Minibinder mutations against a Bacillota Ig-like domain

The binder covers a patch of strands and loops on a bacterial Ig-like domain-containing protein from Bacillota. Aliphatic side chains, tyrosines and a proline give this surface a nonpolar character, and several lysines and an arginine add positive charge. All structures and binding outcomes here come from computational prediction, and none is measured in an assay.

Target sequence: MNDFEGVSMSVVEESISKTGVTVVIENDSEKEMEYGESYALEKKINGRWYKVPIILKGNHGFEAIAYTVPPSSAVEWKTSWNGLYGTLKNGEYRIVKDVMDFREAGDYDKYNLAAEFEINE

Starting binder, 71 residues: MRKVIIKFSADLPNEPGRKRLFEYEINVGKEEEESLDNINDLLEFGLKVVEEKEKKGEIVDVEDLEVILQN

Folding the sequences together gives this model.
Amino acid sequence: MNDFEGVSMSVVEESISKTGVTVVIENDSEKEMEYGESYALEKKINGRWYKVPIILKGNHGFEAIAYTVPPSSAVEWKTSWNGLYGTLKNGEYRIVKDVMDFREAGDYDKYNLAAEFEINE
Amino acid sequence: MRKVIIKFSADLPNEPGRKRLFEYEINVGKEEEESLDNINDLLEFGLKVVEEKEKKGEIVDVEDLEVILQN
Repeated sequence: MNDFEGVSMSVVEESISKTGVTVVIENDSEKEMEYGESYALEKKINGRWYKVPIILKGNHGFEAIAYTVPPSSAVEWKTSWNGLYGTLKNGEYRIVKDVMDFREAGDYDKYNLAAEFEINE
Repeated sequence: MRKVIIKFSADLPNEPGRKRLFEYEINVGKEEEESLDNINDLLEFGLKVVEEKEKKGEIVDVEDLEVILQN
């Protein structure tokens, strides 16, 4: 988790809601990084992290689209999870998102970014 | 009808340090499904199942609990 030096993710505090957040992905590395629409949520209960269950009926997936984070840059990415996880309760959460050190088709490494946030409405 | 799947790893009390995988399926009706459409209810349900088994002395050192609401 947070396993690539120079690349980090954080939650825009004023964007926090029970149905979504905006994150900033910062790339202070010399590499171009890629990310997509996929993410997961985890909730902290009694000091431990648990995957937030998906409540959406039927099949679910994320669009197969890729974005880039150029070297020495930052991007914002926004999500609304109400259709996937519903309306979250108050608590401590983290959003987990993959980024890739993409070099060419079939030649990339995948890394995980996590950003913690709290819902206390 | 949906299923709640509860997955975790744990030790048997007489074999500490040897993790085993557990998976339980619980079928839910429409009325129960409506009460379980809240994230806290689903996680709480899974945690209670694990707590009961620990309290009965069936398992120890539970890790990697995941609760899945399946179609």

The starting binder meets the target mainly through its second helix. There, Ile39, Leu42, Leu43 and Leu47 together cover target Ile45, Tyr50, Val52, Pro53 and Leu88, while binder Asn40 hydrogen-bonds to target Lys43. Each mutant is made from the baseline, the best design up to that point, and compared with it. Mutations always refer to the binder.

With Ile39Met/Glu66Gln, predicted binding comes out weaker than for the baseline. Binder Ile39, at the start of the second helix, normally rests on target Val52, Pro53 and Leu88, and binder Glu66, in the third strand, forms a salt bridge with target Lys51. The mutant cannot be placed reliably on the target, so its contacts are unknown. Either the more flexible methionine or the loss of the charge could be responsible, and both mutations are dropped.

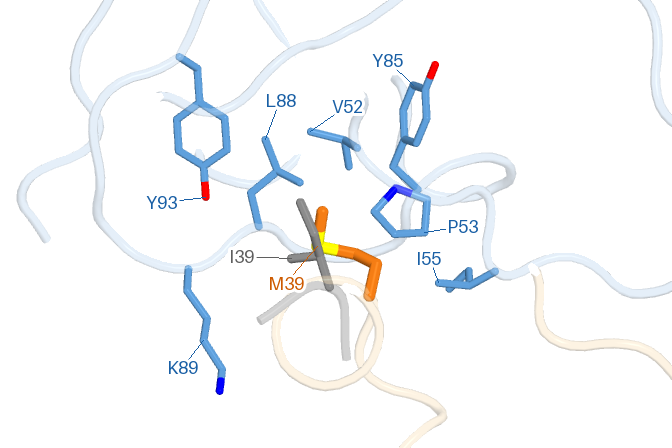
Ile39Met beside target Val52, Pro53 and Leu88, with the old side chain in gray, the new one in orange and target residues in blue. In every panel, a dashed line is a polar contact in that particular model; only those that persist from model to model count as bonds in the text.

The complex with the Asn38Asp binder is likely looser than the baseline complex. Binder Asn38 sits in the loop just before the second helix and lies against target Lys89. A negative charge might seem suited to that neighbor, but the mutant has no dependable modelled arrangement on the target, leaving no contacts to explain the result. Asn38 stays.

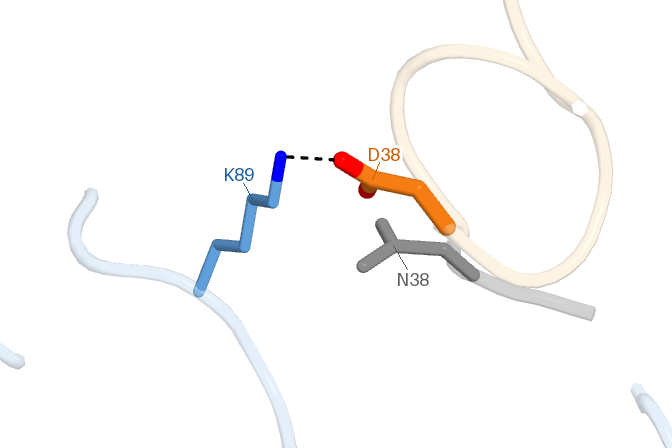
Asn38Asp next to target Lys89.

The Ile39Pro variant is predicted to be a stronger binder than the baseline. Proline keeps the contacts with target Val52 and Pro53, gives up Leu88, and reaches Ile55 and Tyr85. Binder Leu43 gains target Tyr50, binder Asn40 trades its hydrogen bond to target Lys43 for one to the backbone of Lys89, and binder Arg2 stops resting on target Lys57. Proline is well tolerated at the start of a helix, and its compact, rigid ring may seat this end better on the nonpolar surface. Ile39Pro enters the baseline.

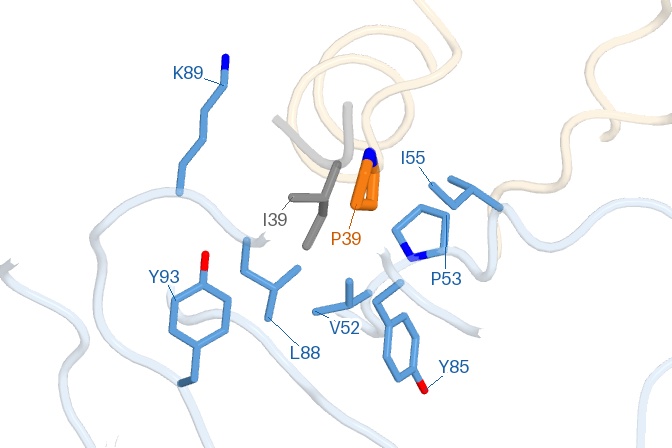
Ile39Pro with target Val52, Pro53, Ile55, Tyr85 and Leu88.

With Asn40Val, computed binding comes out far stronger than for the baseline. The binder's asparagine lies against target Lys89 and hydrogen-bonds to its backbone and to target Tyr93. Valine gives up those bonds and nestles against both Lys43 and Lys89 of the target. Binder Asn38 also regains contact with Lys89, and binder Arg2 no longer sits near the like charge of target Lys57. Lysine has a long hydrocarbon stem beneath its charged tip, and covering these stems with a nonpolar group plausibly outweighs hydrogen bonds that water could also supply. Asn40Val is carried forward.

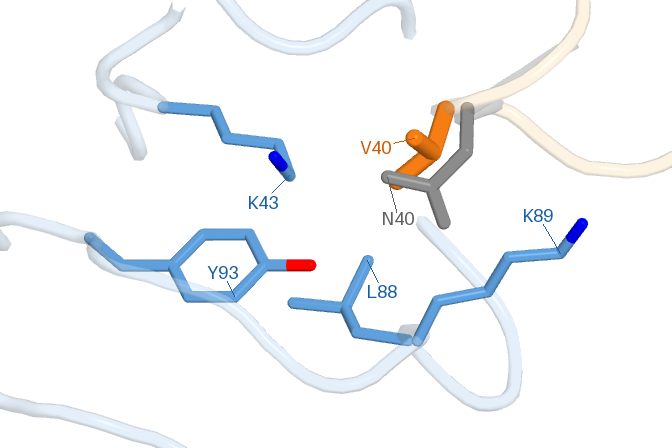
Asn40Val among target Lys43, Leu88, Lys89 and Tyr93.

The complex bearing Asp37Tyr is likely about as tight as the baseline complex. Binder position 37, in the first helix, only grazes target Ile55 with either side chain. The aromatic ring finds no substantial new contact, and Asp37 is retained.

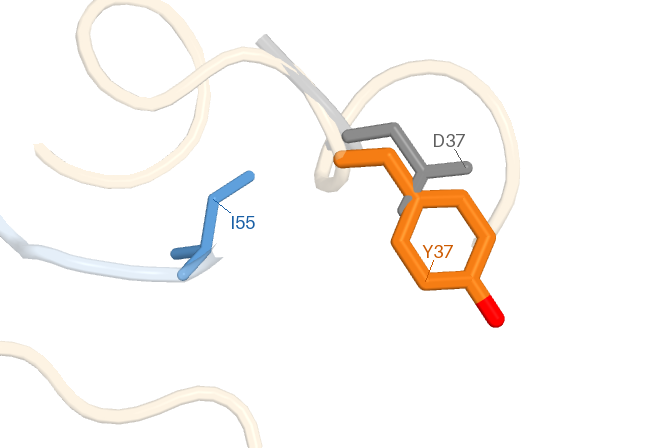
Asp37Tyr near target Ile55.

The Leu47Met variant is expected to be a weaker binder than the baseline. At this second-helix position, both leucine and methionine lie on target Ile45 and Tyr50, so the contact partners do not explain the loss. The unbranched methionine may fit less snugly or cost more to hold still. The mutation is dropped.

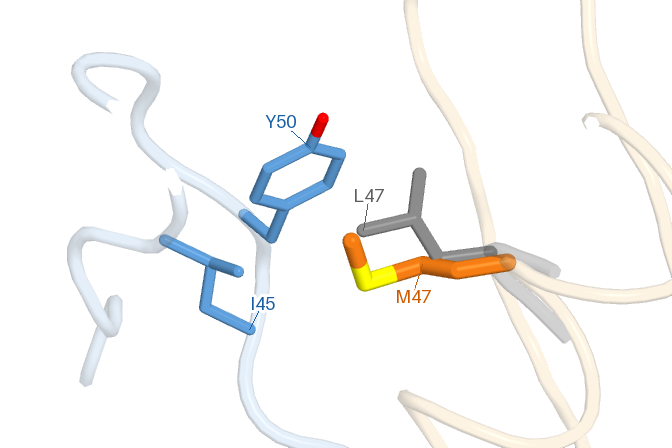
Leu47Met against target Ile45 and Tyr50.

With Asn38Trp, modelled binding comes out weaker than for the baseline. The loop residue loses its contact with target Lys89, and the tryptophan merely brushes target Thr87. Binder Pro39 also loses target Val52, although binder Glu66 recovers its salt bridge with target Lys51. The bulky ring seems to disturb the start of the helix while covering little itself. Asn38 again stays.

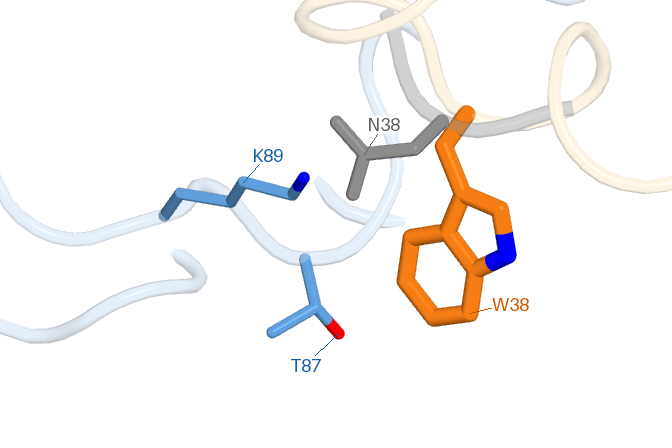
Asn38Trp beside target Thr87 and Lys89.

The complex formed with the Val40Ala binder is likely much looser than the baseline complex. Alanine still touches target Lys89 but no longer reaches Lys43, and binder Pro39 loses target Pro53. This suggests that being nonpolar is not enough at position 40, and that the side chain needs the bulk to span both lysines. Val40 is retained.

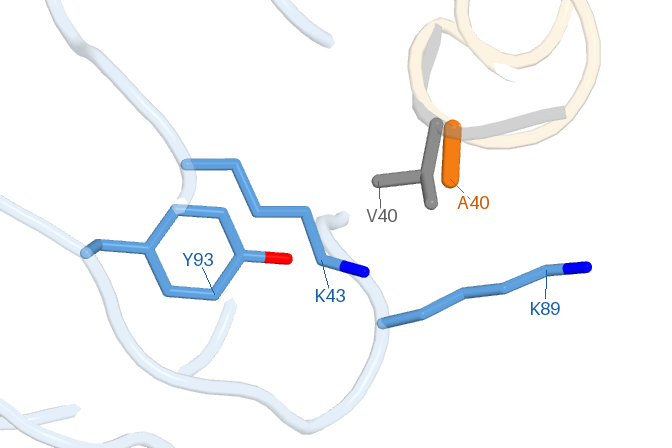
Val40Ala with target Lys43, Lys89 and Tyr93.

The Leu47Lys variant is predicted to be a far weaker binder than the baseline. Lysine lies on target Ile45 and Tyr50 just as leucine does, but it brings a positive charge to a nonpolar spot on a surface already rich in lysine. That mismatch probably accounts for much of the loss. Binder Arg2 also returns to the vicinity of target Lys57, a like charge. The mutation is dropped.

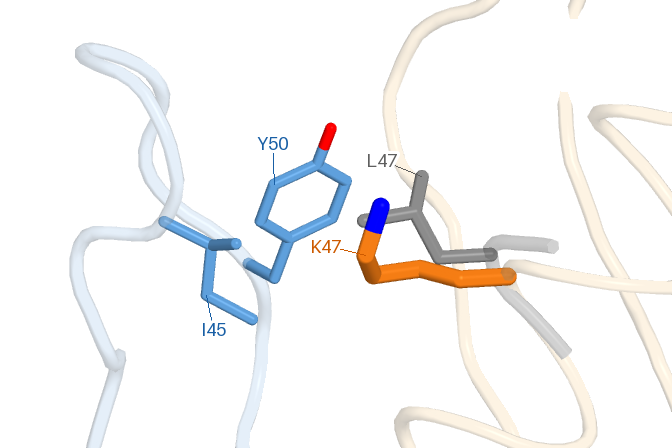
Leu47Lys against target Ile45 and Tyr50.

With Leu47Val/Asp61Asn, predicted binding comes out stronger than for the baseline. Valine keeps target Ile45 and Tyr50, while binder position 61, in a loop, has no lasting target contact before or after. Farther along the second helix, Glu51 now touches and hydrogen-bonds to target Asn46, and Glu54 forms a salt bridge with target Arg48. Binder Pro39 loses target Val52, and binder Val62 loses its backbone hydrogen bond to target Arg48. The shorter valine may let this end of the helix settle closer, but neither mutation is tested alone, so the gain belongs to the pair. Both enter the baseline.

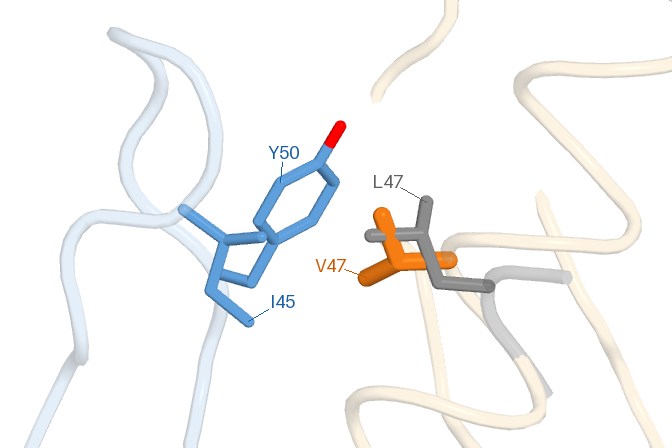
Leu47Val against target Ile45 and Tyr50.

The complex bearing Val47Leu/Leu65Tyr is likely looser than the baseline complex. The restored leucine still covers target Ile45 and Tyr50, and binder loop position 65 rests on Tyr50 as either leucine or tyrosine. The Pro39 contact with target Val52 and the Val62 bond to target Arg48 return, and binder Val67 reaches target Pro53, but binder Glu51 no longer lies against target Asn46. Two larger side chains may crowd Tyr50, though their effects cannot be separated. Neither is kept.

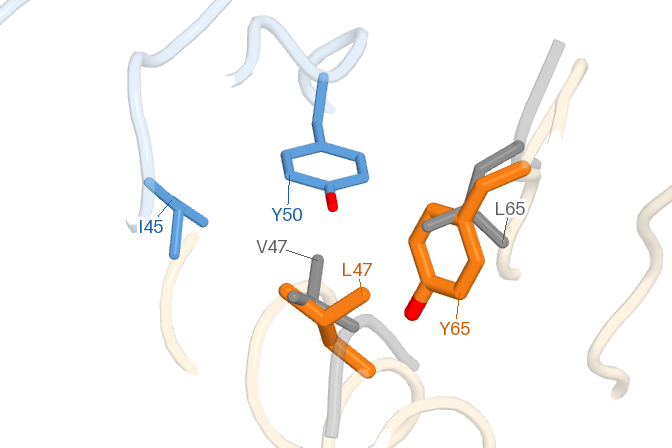
Val47Leu/Leu65Tyr around target Ile45 and Tyr50.

The Asp41Asn variant is expected to bind about as well as the baseline. On the binder's second helix, a salt bridge with target Lys89 becomes a hydrogen bond to the same residue. A neutral polar partner apparently serves this lysine as well as a charged one. Asp41 stays.

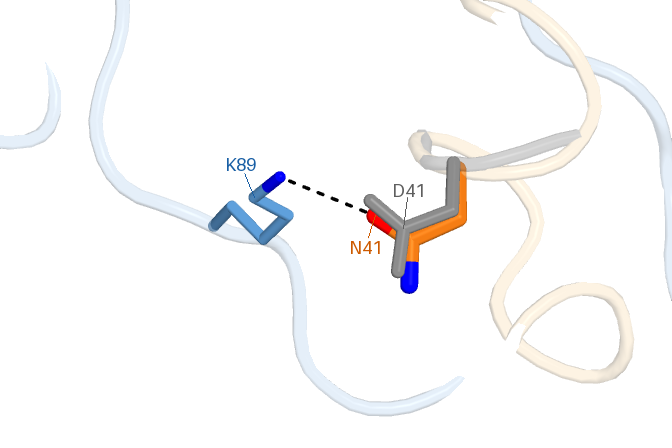
Asp41Asn next to target Lys89.

With Leu21Tyr/Asp41Asn, computed binding comes out about equal to the baseline. Binder position 21, in the second strand, makes no sustained target contact with either side chain. Asn41 again replaces the salt bridge to target Lys89 with a hydrogen bond, and binder Glu44 now forms its own salt bridge with that lysine, to no evident net benefit. The pair is not kept.

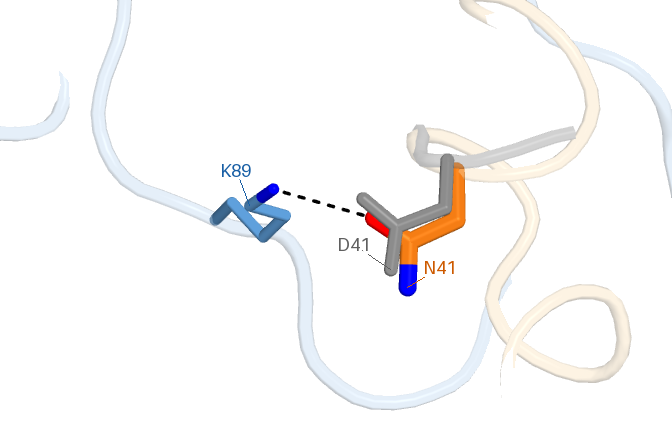
Asp41Asn and target Lys89 in the Leu21Tyr/Asp41Asn mutant.

The complex with the Lys19Arg/Asp41Asn binder is likely no different in strength from the baseline complex. Binder loop position 19 keeps its positive charge and has no persistent contact with the target, while Asn41 makes the same switch from salt bridge to hydrogen bond at target Lys89. The baseline is unchanged.

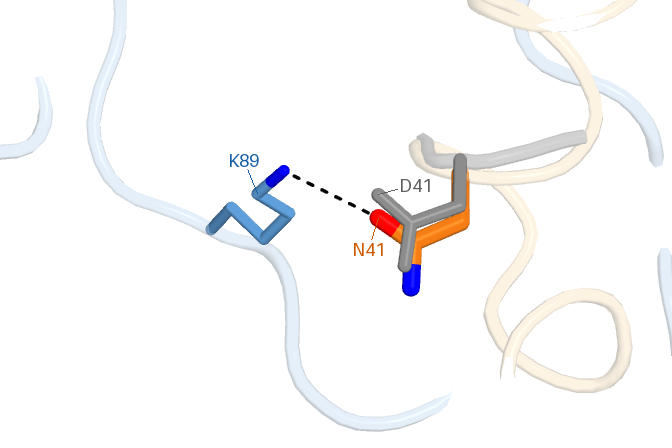
Asp41Asn and target Lys89 in the Lys19Arg/Asp41Asn mutant.

The Leu21Tyr variant on its own is predicted to bind much like the baseline. Neither side chain engages the target from this strand, which is consistent with the neutral result alongside Asp41Asn. Leu21 stays.

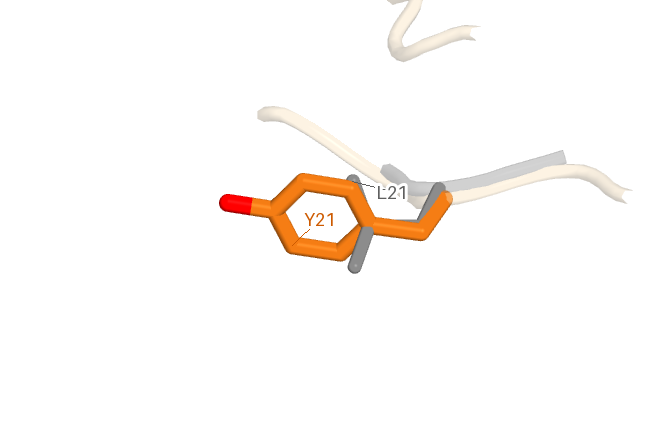
Leu21Tyr, with no target residue close enough to be drawn.

With Asn27Ser, modelled binding comes out about level with the baseline. This exchanges one small polar residue for another in the binder's second strand, and neither holds a contact with the target. Asn27 stays.

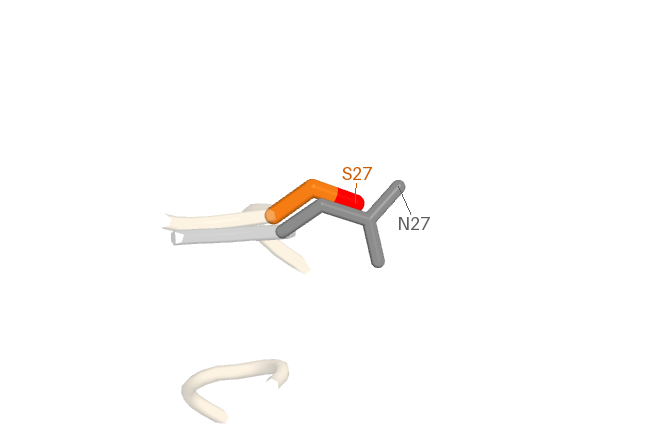
Asn27Ser, with no target residue near enough to show.

The complex bearing Lys19Arg alone is likely about as tight as the baseline complex. The loop keeps its charge, and arginine finds no regular partner on the target, any more than lysine does. The mutation is not kept.

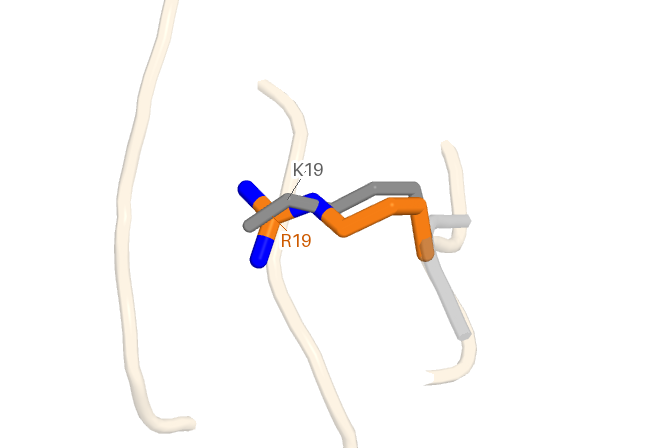
Lys19Arg, with no target residue within drawing range.

The best design overall is Ile39Pro/Asn40Val/Leu47Val/Asp61Asn. It is predicted to bind far more strongly than the starting binder, and its interface is modelled with confidence.

Final binder: MRKVIIKFSADLPNEPGRKRLFEYEINVGKEEEESLDNPVDLLEFGVKVVEEKEKKGEIVNVEDLEVILQN

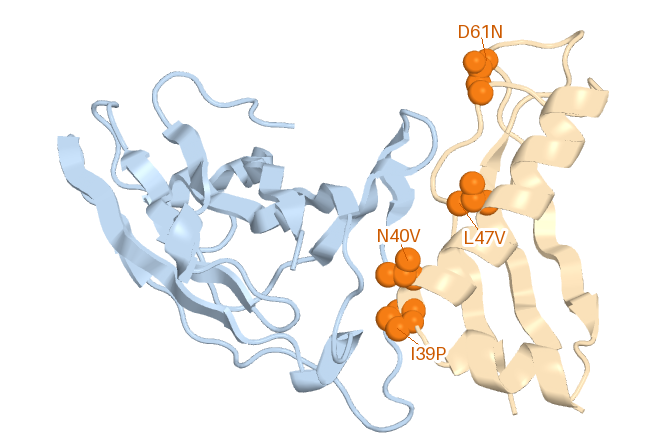
The whole final complex, with the target in pale blue, the binder in pale orange and the side chains that differ from the start as orange spheres.

The predictions favor a binder that lays compact nonpolar side chains from its second helix across this target. Proline suits binder position 39, over target Pro53, Ile55 and Tyr85. Position 40 does best with valine, which spans target Lys43 and Lys89, and less well with polar asparagine or short alanine. Binder Leu42 and Leu43, which are never varied, share target Pro53, and Leu43 also covers Ile45, Tyr50 and Val52. Position 47 favors a branched aliphatic residue on target Ile45 and Tyr50, with valine preferred in combination with Asn61. Binder Leu65 lies on the same tyrosine.

Polar contacts surround this core. Binder Glu51 meets target Asn46, binder Glu54 pairs with target Arg48, and position 41 accepts either aspartate or asparagine opposite target Lys89. The predictions argue against lysine or methionine at binder position 47, against aspartate or tryptophan in place of Asn38, and against the pairs Ile39Met/Glu66Gln and Val47Leu/Leu65Tyr. The mutations tried at binder positions 19, 21, 27 and 37, which have little or no contact with the target, leave predicted binding about where it is.